Researcher: The target is a cupin domain-containing protein from Gulosibacter, with this sequence: MFEHPSVPAIQGTTATTHHKAADLPVPRELVPSEHAPSDGCEAGVTELGEFAGCEYGIWEMSTGVMHDTEAEELFVVLEGSATVEFLEPRSASIEIAPGSVVTFAAGTKTRWTVHSERLRKVYLAP

The starting design is a 64-residue minibinder: QTREETVRELRELVREIGASVSEREIEVVARFSDIREFRRLPSAVRQHIAFRRILRENAEALAQ

The predicted pose of the binder on its target:
Amino acid sequence: MFEHPSVPAIQGTTATTHHKAADLPVPRELVPSEHAPSDGCEAGVTELGEFAGCEYGIWEMSTGVMHDTEAEELFVVLEGSATVEFLEPRSASIEIAPGSVVTFAAGTKTRWTVHSERLRKVYLAP
Amino acid sequence: QTREETVRELRELVREIGASVSEREIEVVARFSDIREFRRLPSAVRQHIAFRRILRENAEALAQ
Repeated sequence: MFEHPSVPAIQGTTATTHHKAADLPVPRELVPSEHAPSDGCEAGVTELGEFAGCEYGIWEMSTGVMHDTEAEELFVVLEGSATVEFLEPRSASIEIAPGSVVTFAAGTKTRWTVHSERLRKVYLAP
Repeated sequence: QTREETVRELRELVREIGASVSEREIEVVARFSDIREFRRLPSAVRQHIAFRRILRENAEALAQ
């Protein structure tokens, strides 16, 4: 079925898309010093779209340490390695690497230590 | 929503995310944004980066 000029786009239908997430540019910005005890840490996001009401995209962090307060999120690591410490509520830290699949509960306070030149993940957030 | 209401809400946001910013900076951001732009962002770091981007993009207003 092809679209007639006067017909609005079909709503509620997910469009077919393809993204080579490992290869897309992710512009980075300096993480404000309040969140980054070491200097020079950068992070950035390239938004890709929405799926099932959730935003998804690519997140990247440079080498370094930062702390954050997370919202609800699922992610898969594409590149790099990091330690994620859970400060509130406290739990055992995790080591993540390509192929790691992680979910965060909203309000989780974390500290990230990226060991590689960069860490890149694909994320989905409601 | 009035600018006074936006300033009040941004002051609360700034406190929650731990940002070290002046009242002048909060006023500038309130002038060029809506609190909903920040509430949709899923982490404190992302909210803080967005705040700083608005200040940078509006550096002329900040200097006045």

Where do they meet?

Modeller: The binder's fourth helix and the preceding loop lie against a site mixing acidic target residues, such as Glu29, Glu34 and Asp68, with nonpolar ones, such as Val31, Pro32 and Met66. All structures and binding effects here are predicted, not measured. Each step makes substitutions in the reference, the best binder so far, and is compared with it.

Researcher: What happens with methionine in place of His48?

Modeller: His48, in helix 4, rests against the target's Pro32, Glu34 and His35, and hydrogen-bonds to His35. The variant is predicted to bind worse. It has no reliable pose, but methionine's inability to replace that hydrogen bond may matter.

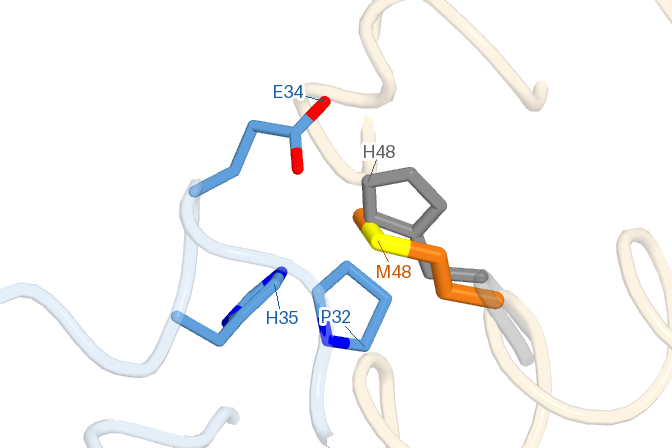
Methionine (orange) in place of His48 (gray), with target Pro32, Glu34 and His35 in blue. These views use one predicted model apiece and draw its polar contacts as dashes; the text counts only contacts that most of the models share.

Researcher: And glycine in place of Ser43, with glutamate in place of His48?

Modeller: The loop residue Ser43 hydrogen-bonds to target Asp68, as His48 does to target His35. Predicted binding is reduced. Gly43 only grazes the target, while Glu48 keeps the His35 bond but sits near the target's negative Glu34. Hydrogen bonds from binder Ser20 and Pro42 also disappear. Repulsion or a looser loop could be responsible.

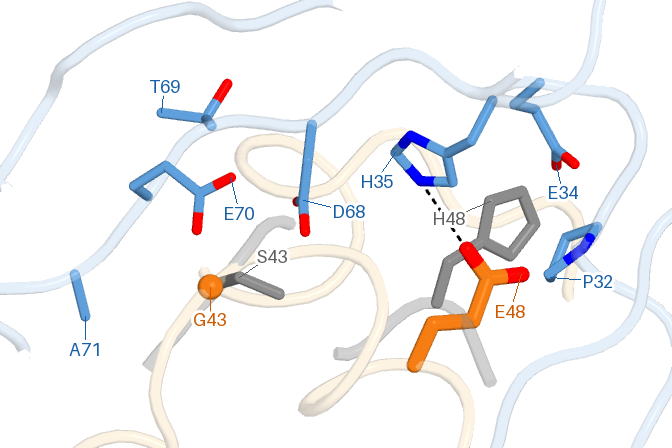
Glutamate in place of His48 and glycine in place of Ser43, with target Glu34, His35 and Asp68.

Researcher: What about arginine in place of Pro42 and glycine in place of Arg46?

Modeller: Pro42, in the loop, shares a backbone hydrogen bond with target Ala71, and Arg46, in helix 4, touches target Val45. This pair is predicted to bind better and becomes the reference. Arg42 merely brushes target Glu47 and Ala71, and Gly46 makes no lasting contact, so the contacts don't explain the gain.

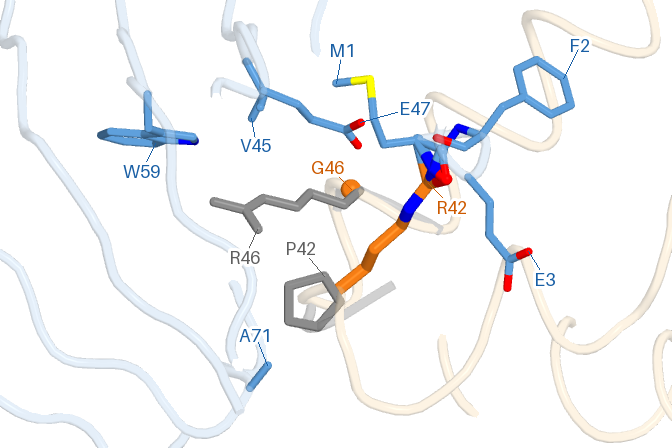
Arginine in place of Pro42 and glycine in place of Arg46, with target Val45, Glu47, Trp59 and Ala71.

Researcher: Tyrosine in place of Ala44, and tryptophan in place of the binder's Val45?

Modeller: Both start helix 4 and bond through their backbones to target Asp68. Ala44 also meets target Thr69, while the valine nestles among target Val31, His35 and Met66. The variant is a far poorer predicted binder, with no dependable pose. The large rings probably don't fit.

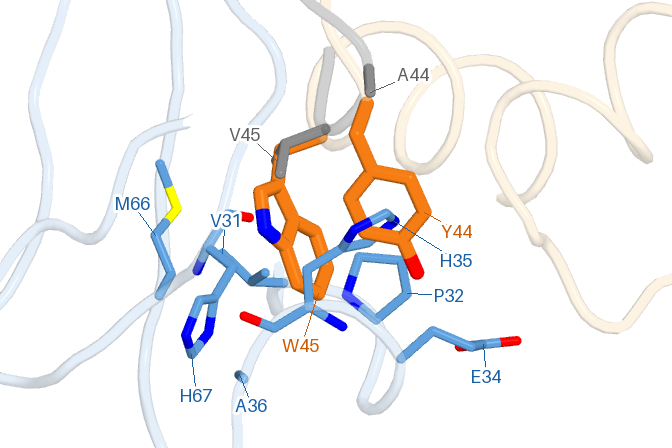
Tryptophan in place of Val45 and tyrosine in place of Ala44, overlaid on the earlier pose beside target Val31, His35 and Met66.

Researcher: Arginine in place of Gly18, with proline in place of Arg42?

Modeller: Gly18, in another loop, skims target Glu34, and Arg42 has only its faint contacts. Predicted binding is improved, and both substitutions carry forward. Arg18 hydrogen-bonds to the Glu34 backbone, while Pro42 regains its bond to target Ala71 and meets target Tyr123. Elsewhere, binder Ile17 bonds to target His35 and binder Arg40 engages target Glu47 and Glu55, though binder Arg53 loses its salt bridge to target Glu29. Proline may stiffen the loop, but either substitution could supply the gain.

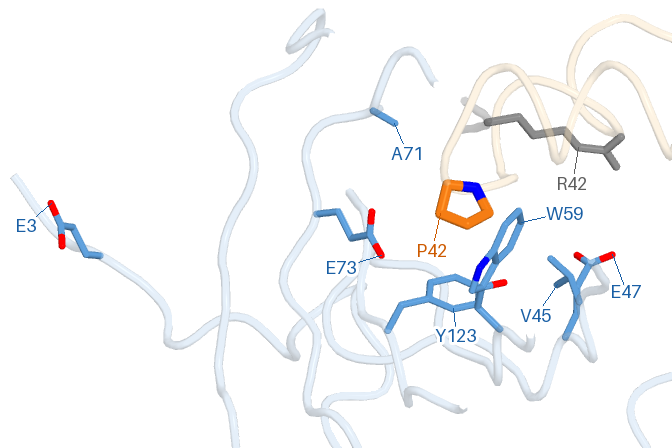
Proline in place of Arg42, with target Val45, Ala71 and Tyr123.

Researcher: What does isoleucine in place of Gly46 do?

Modeller: Gly46 hardly reaches target Trp59. Isoleucine is predicted to boost binding and joins the reference. It lies against the target's Ala43, Gly44, Val45 and Trp59, and binder Ile49 gains contact with target Pro32. Covering this nonpolar strand surface likely helps, and replacing glycine may steady the helix.

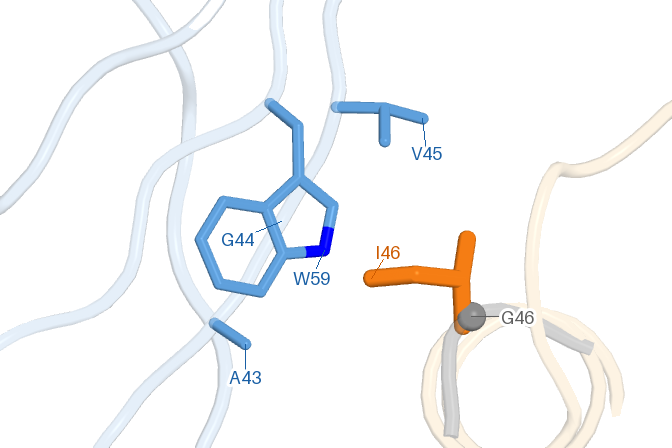
Isoleucine in place of Gly46, with target Ala43, Gly44, Val45 and Trp59.

Researcher: Valine in place of Pro42, and leucine in place of Ile46?

Modeller: Pro42 now touches target Val45 and Tyr123 besides making its backbone bond, and Ile46 covers the strand patch. Predicted binding is greatly reduced, and no clear pose emerges. Proline's rigidity or isoleucine's shape may be needed, but this step cannot separate them.

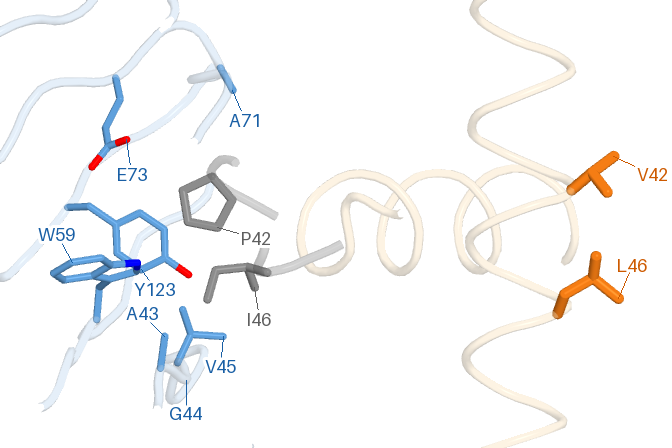
Leucine in place of Ile46 and valine in place of Pro42, overlaid on the earlier pose beside target Val45, Trp59 and Tyr123.

Researcher: And leucine in place of Ile49?

Modeller: Ile49, in helix 4, contacts target Glu29, Pro32 and Ala43. Predicted binding is essentially unchanged, so the reference stays. Leucine reaches the same residues, suggesting that either branching pattern fits.

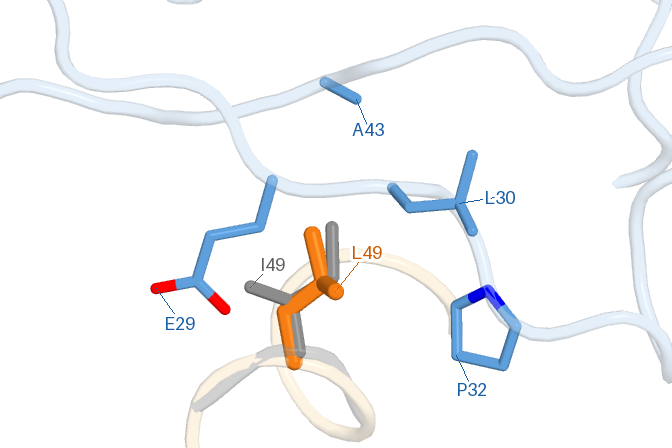
Leucine in place of Ile49, with target Glu29, Pro32 and Ala43.

Researcher: Lysine in place of Ser20, together with tryptophan in place of Ile49?

Modeller: Ser20, in a loop, bonds to target Glu34 through both backbone and side chain, and Ile49 sits by target Pro32. The variant is far inferior by the score and cannot be placed reliably. Lost serine bonding or crowding by tryptophan could explain it.

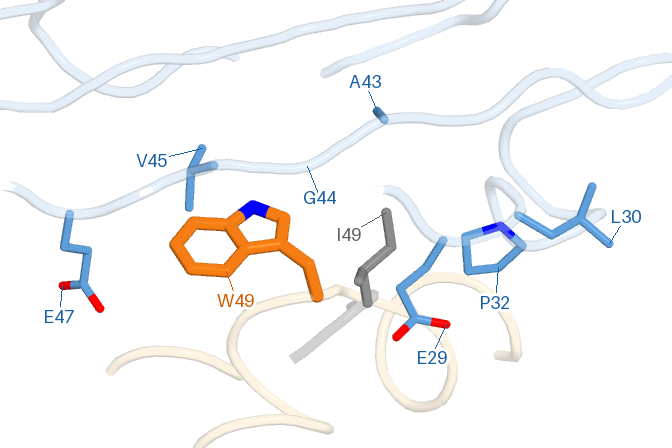
Tryptophan in place of Ile49, overlaid on the earlier pose beside target Glu29, Pro32 and Ala43.

Researcher: How about glutamine in place of Ile46 and aspartate in place of His48?

Modeller: Ile46 covers the strand patch, while His48 meets target Pro32, Glu34 and His35. The pair is predicted to bind far worse. Gln46 misses target Ala43, Asp48 keeps only the His35 bond, and binder Ile17 and Ser20 lose their hydrogen bonds. A polar group on the patch and an acid near Glu34 are both plausible costs.

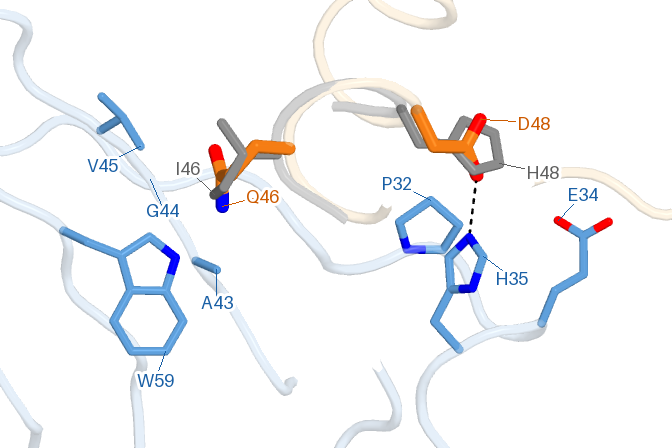
Glutamine in place of Ile46 and aspartate in place of His48, with target Glu34, His35, Val45 and Trp59.

Researcher: Histidine in place of Arg40, and phenylalanine in place of Ile46?

Modeller: Arg40, in helix 3, forms a salt bridge with target Glu47 and touches target Glu55, and Ile46 lies on the patch. Together the substitutions are predicted to diminish binding sharply. His40 offers Glu47 just a hydrogen bond. Phe46 still covers the patch, but binder residues 41 to 43 lose packing. The missing charge and a disturbed loop may both count.

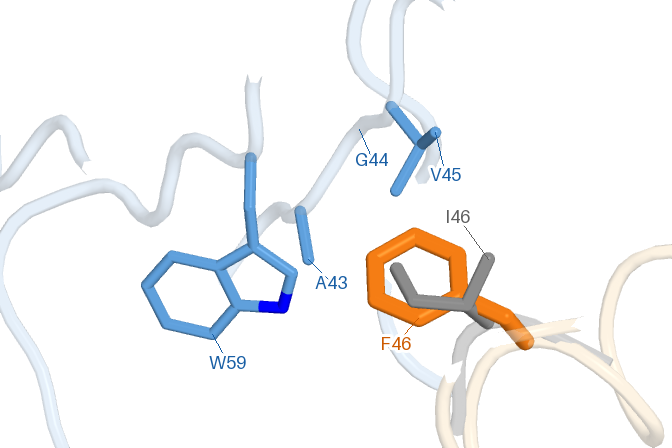
Phenylalanine in place of Ile46, with target Ala43, Gly44, Val45 and Trp59.

Researcher: Isoleucine in place of Leu41, with glutamine in place of Ile49?

Modeller: Leu41, in the loop, leans on target Glu47, and Ile49 on target Glu29, Pro32 and Ala43. This is a poorer predicted binder. Ile41 has no stable contact, and binder Pro42 and Ser43 lose some packing. Gln49 hydrogen-bonds to the target backbone at Glu29, Leu30 and Ala43, but that may not repay the lost packing or the cost of shedding water.

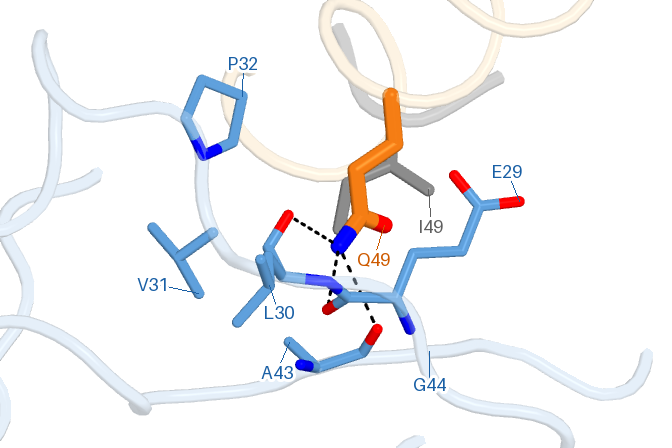
Glutamine in place of Ile49, with target Glu29, Leu30, Pro32 and Ala43.

Researcher: What about asparagine in place of Arg56?

Modeller: Arg56, further along helix 4, forms a salt bridge with target Glu29. The variant is about level by the score, and the reference stands. Asn56 makes no persistent contact, so that bridge seems dispensable.

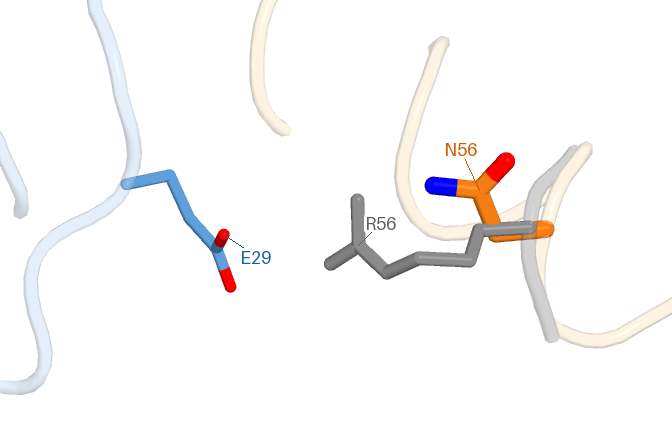
Asparagine in place of Arg56, with target Glu29.

Researcher: And phenylalanine in place of His48?

Modeller: His48 combines packing with its hydrogen bond to target His35. Phenylalanine is predicted to diminish binding. It touches only target Pro32, binder Ser20 loses its bonds, and binder Arg40 its salt bridge. New contacts, including binder Glu16 with target Thr69 and Lys109, apparently don't compensate. A ring without histidine's polar nitrogens seems insufficient.

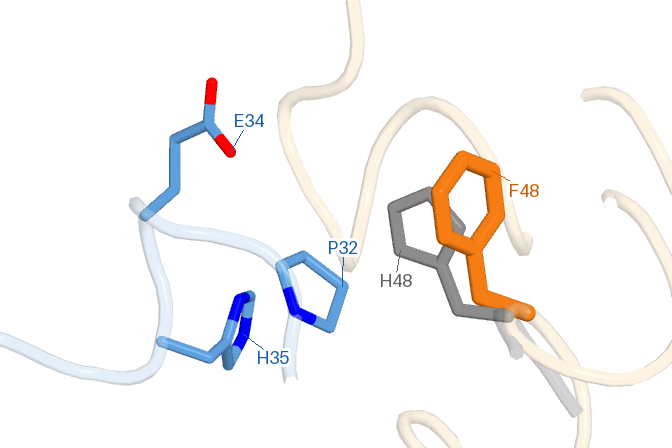
Phenylalanine in place of His48, with target Pro32, Glu34 and His35.

Researcher: Arginine in place of Pro42, plus glutamate in place of Arg56?

Modeller: Pro42 meets target Val45, Ala71 and Tyr123, and Arg56 pairs with target Glu29. The variant is predicted to bind much worse, without a trustworthy pose. Glu56 may repel Glu29, and proline's packing may be missed. Arg42 was part of an earlier improvement, though, so its effect may depend on its neighbours.

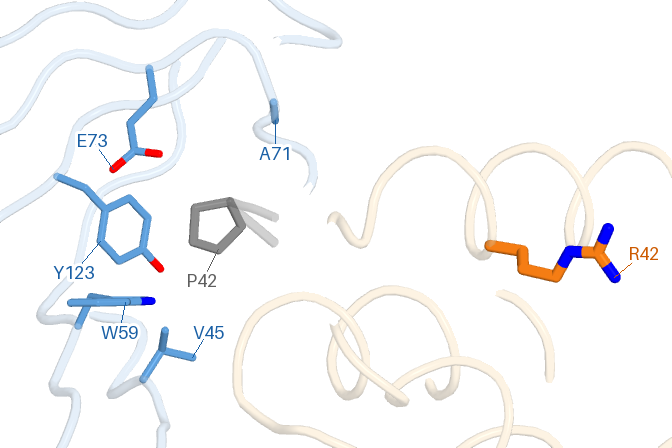
Arginine in place of Pro42, overlaid on the earlier pose beside target Val45, Ala71 and Tyr123.

Researcher: What does phenylalanine in place of Ile46 do alone?

Modeller: Ile46 touches target Ala43, Gly44, Val45 and Trp59. Predicted binding is reduced, though less than when His40 accompanies the substitution. The ring keeps those partners, but binder Leu41 loses target Glu47 and binder Ile49 loses target Ala43. Its bulk probably hinders neighbouring residues from settling.

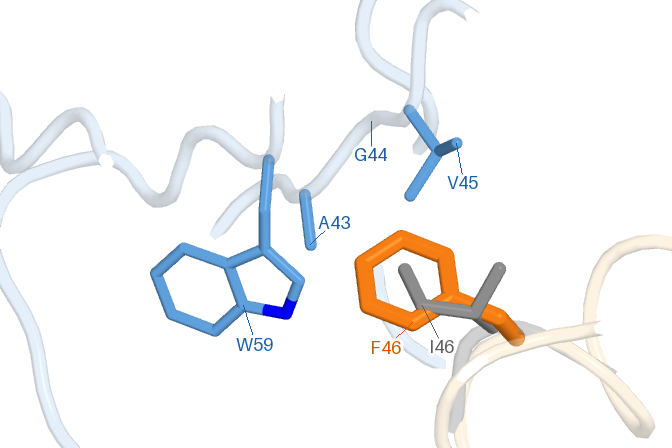
Phenylalanine in place of Ile46, beside target Ala43, Gly44, Val45 and Trp59.

Researcher: Serine in place of Ala44?

Modeller: Ala44 bonds through its backbone to target Asp68 and Thr69, and rests on Thr69. Predicted binding is about the same, so alanine stays. Serine preserves these contacts, probably because they rely mostly on backbone, although binder Ile17 loses its bond to target His35.

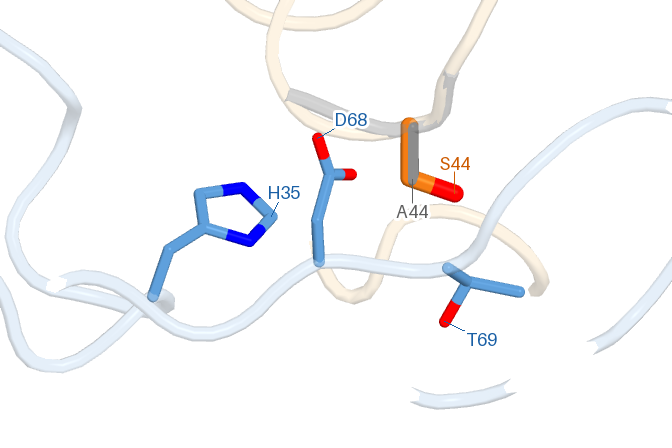
Serine in place of Ala44, with target His35, Asp68 and Thr69.

Researcher: Histidine in place of Ala44, and isoleucine in place of the binder's Val45?

Modeller: Ala44 holds target Asp68 and Thr69, and the valine sits among target Val31, His35, Met66 and Asp68. The pair is inferior by the score. Both new residues keep the same partners, so the contacts don't explain the drop, though extra bulk might strain the fit.

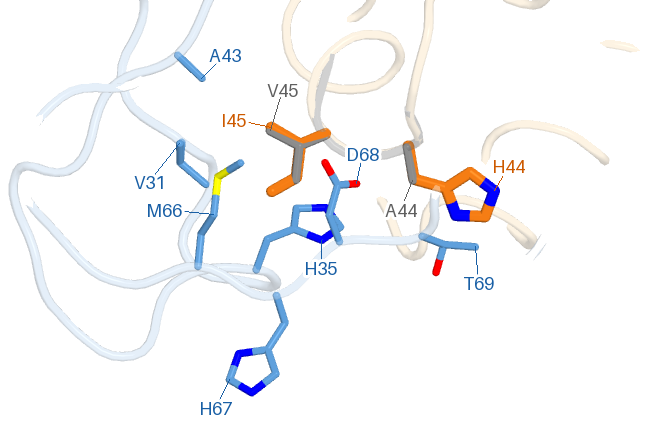
Isoleucine in place of Val45 and histidine in place of Ala44, with target Val31, His35, Met66, Asp68 and Thr69.

Researcher: Which design is best overall?

Modeller: The reference from the sixth step, a far better predicted binder than the start. Its net substitutions are arginine in place of Gly18 and isoleucine in place of Arg46, and its interface is modelled with confidence. Its sequence is: QTREETVRELRELVREIRASVSEREIEVVARFSDIREFRRLPSAVIQHIAFRRILRENAEALAQ

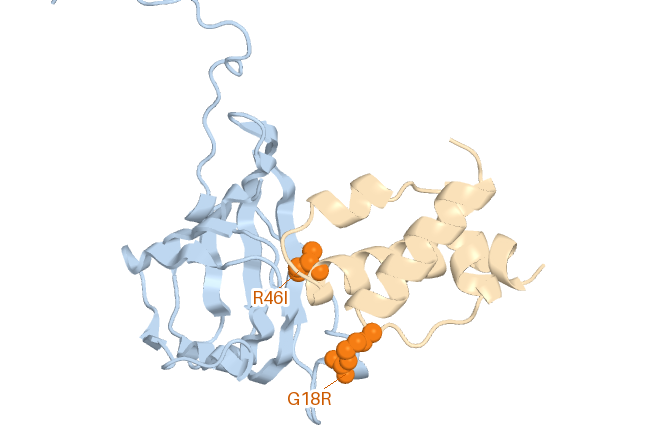
The whole final complex, with the target pale blue, the binder pale orange and the side chains that differ from the start as orange spheres.

Researcher: So what does this target want from a binder?

Modeller: The predictions favor a helix with closely fitting, modestly sized nonpolar side chains. The clearest case is binder Ile46 on the patch by target Trp59, where it beats both glycine and phenylalanine. Binder position 49 accepts isoleucine or leucine, and position 44 alanine or serine. Histidine at 48, which both packs and bonds to target His35, is favored over every replacement tried. Binder Pro42 and Val45 also look worth keeping, although that evidence comes from paired substitutions.

Around this core, the favored design offers hydrogen bonds and positive charges to the target's acidic residues. Binder Arg18, Ser20 and Arg52 engage target Glu34, and binder Arg40 pairs with target Glu47. Binder Arg53 and Arg56 both bridge to target Glu29 in the final model, though the Arg56 bridge appears optional.

The predictions argue against large rings at binder positions 44 to 46 and 49, and against acids facing target Glu29 or Glu34, again mostly on paired evidence. They also caution that a side chain can keep or add contacts of its own while its neighbours lose theirs.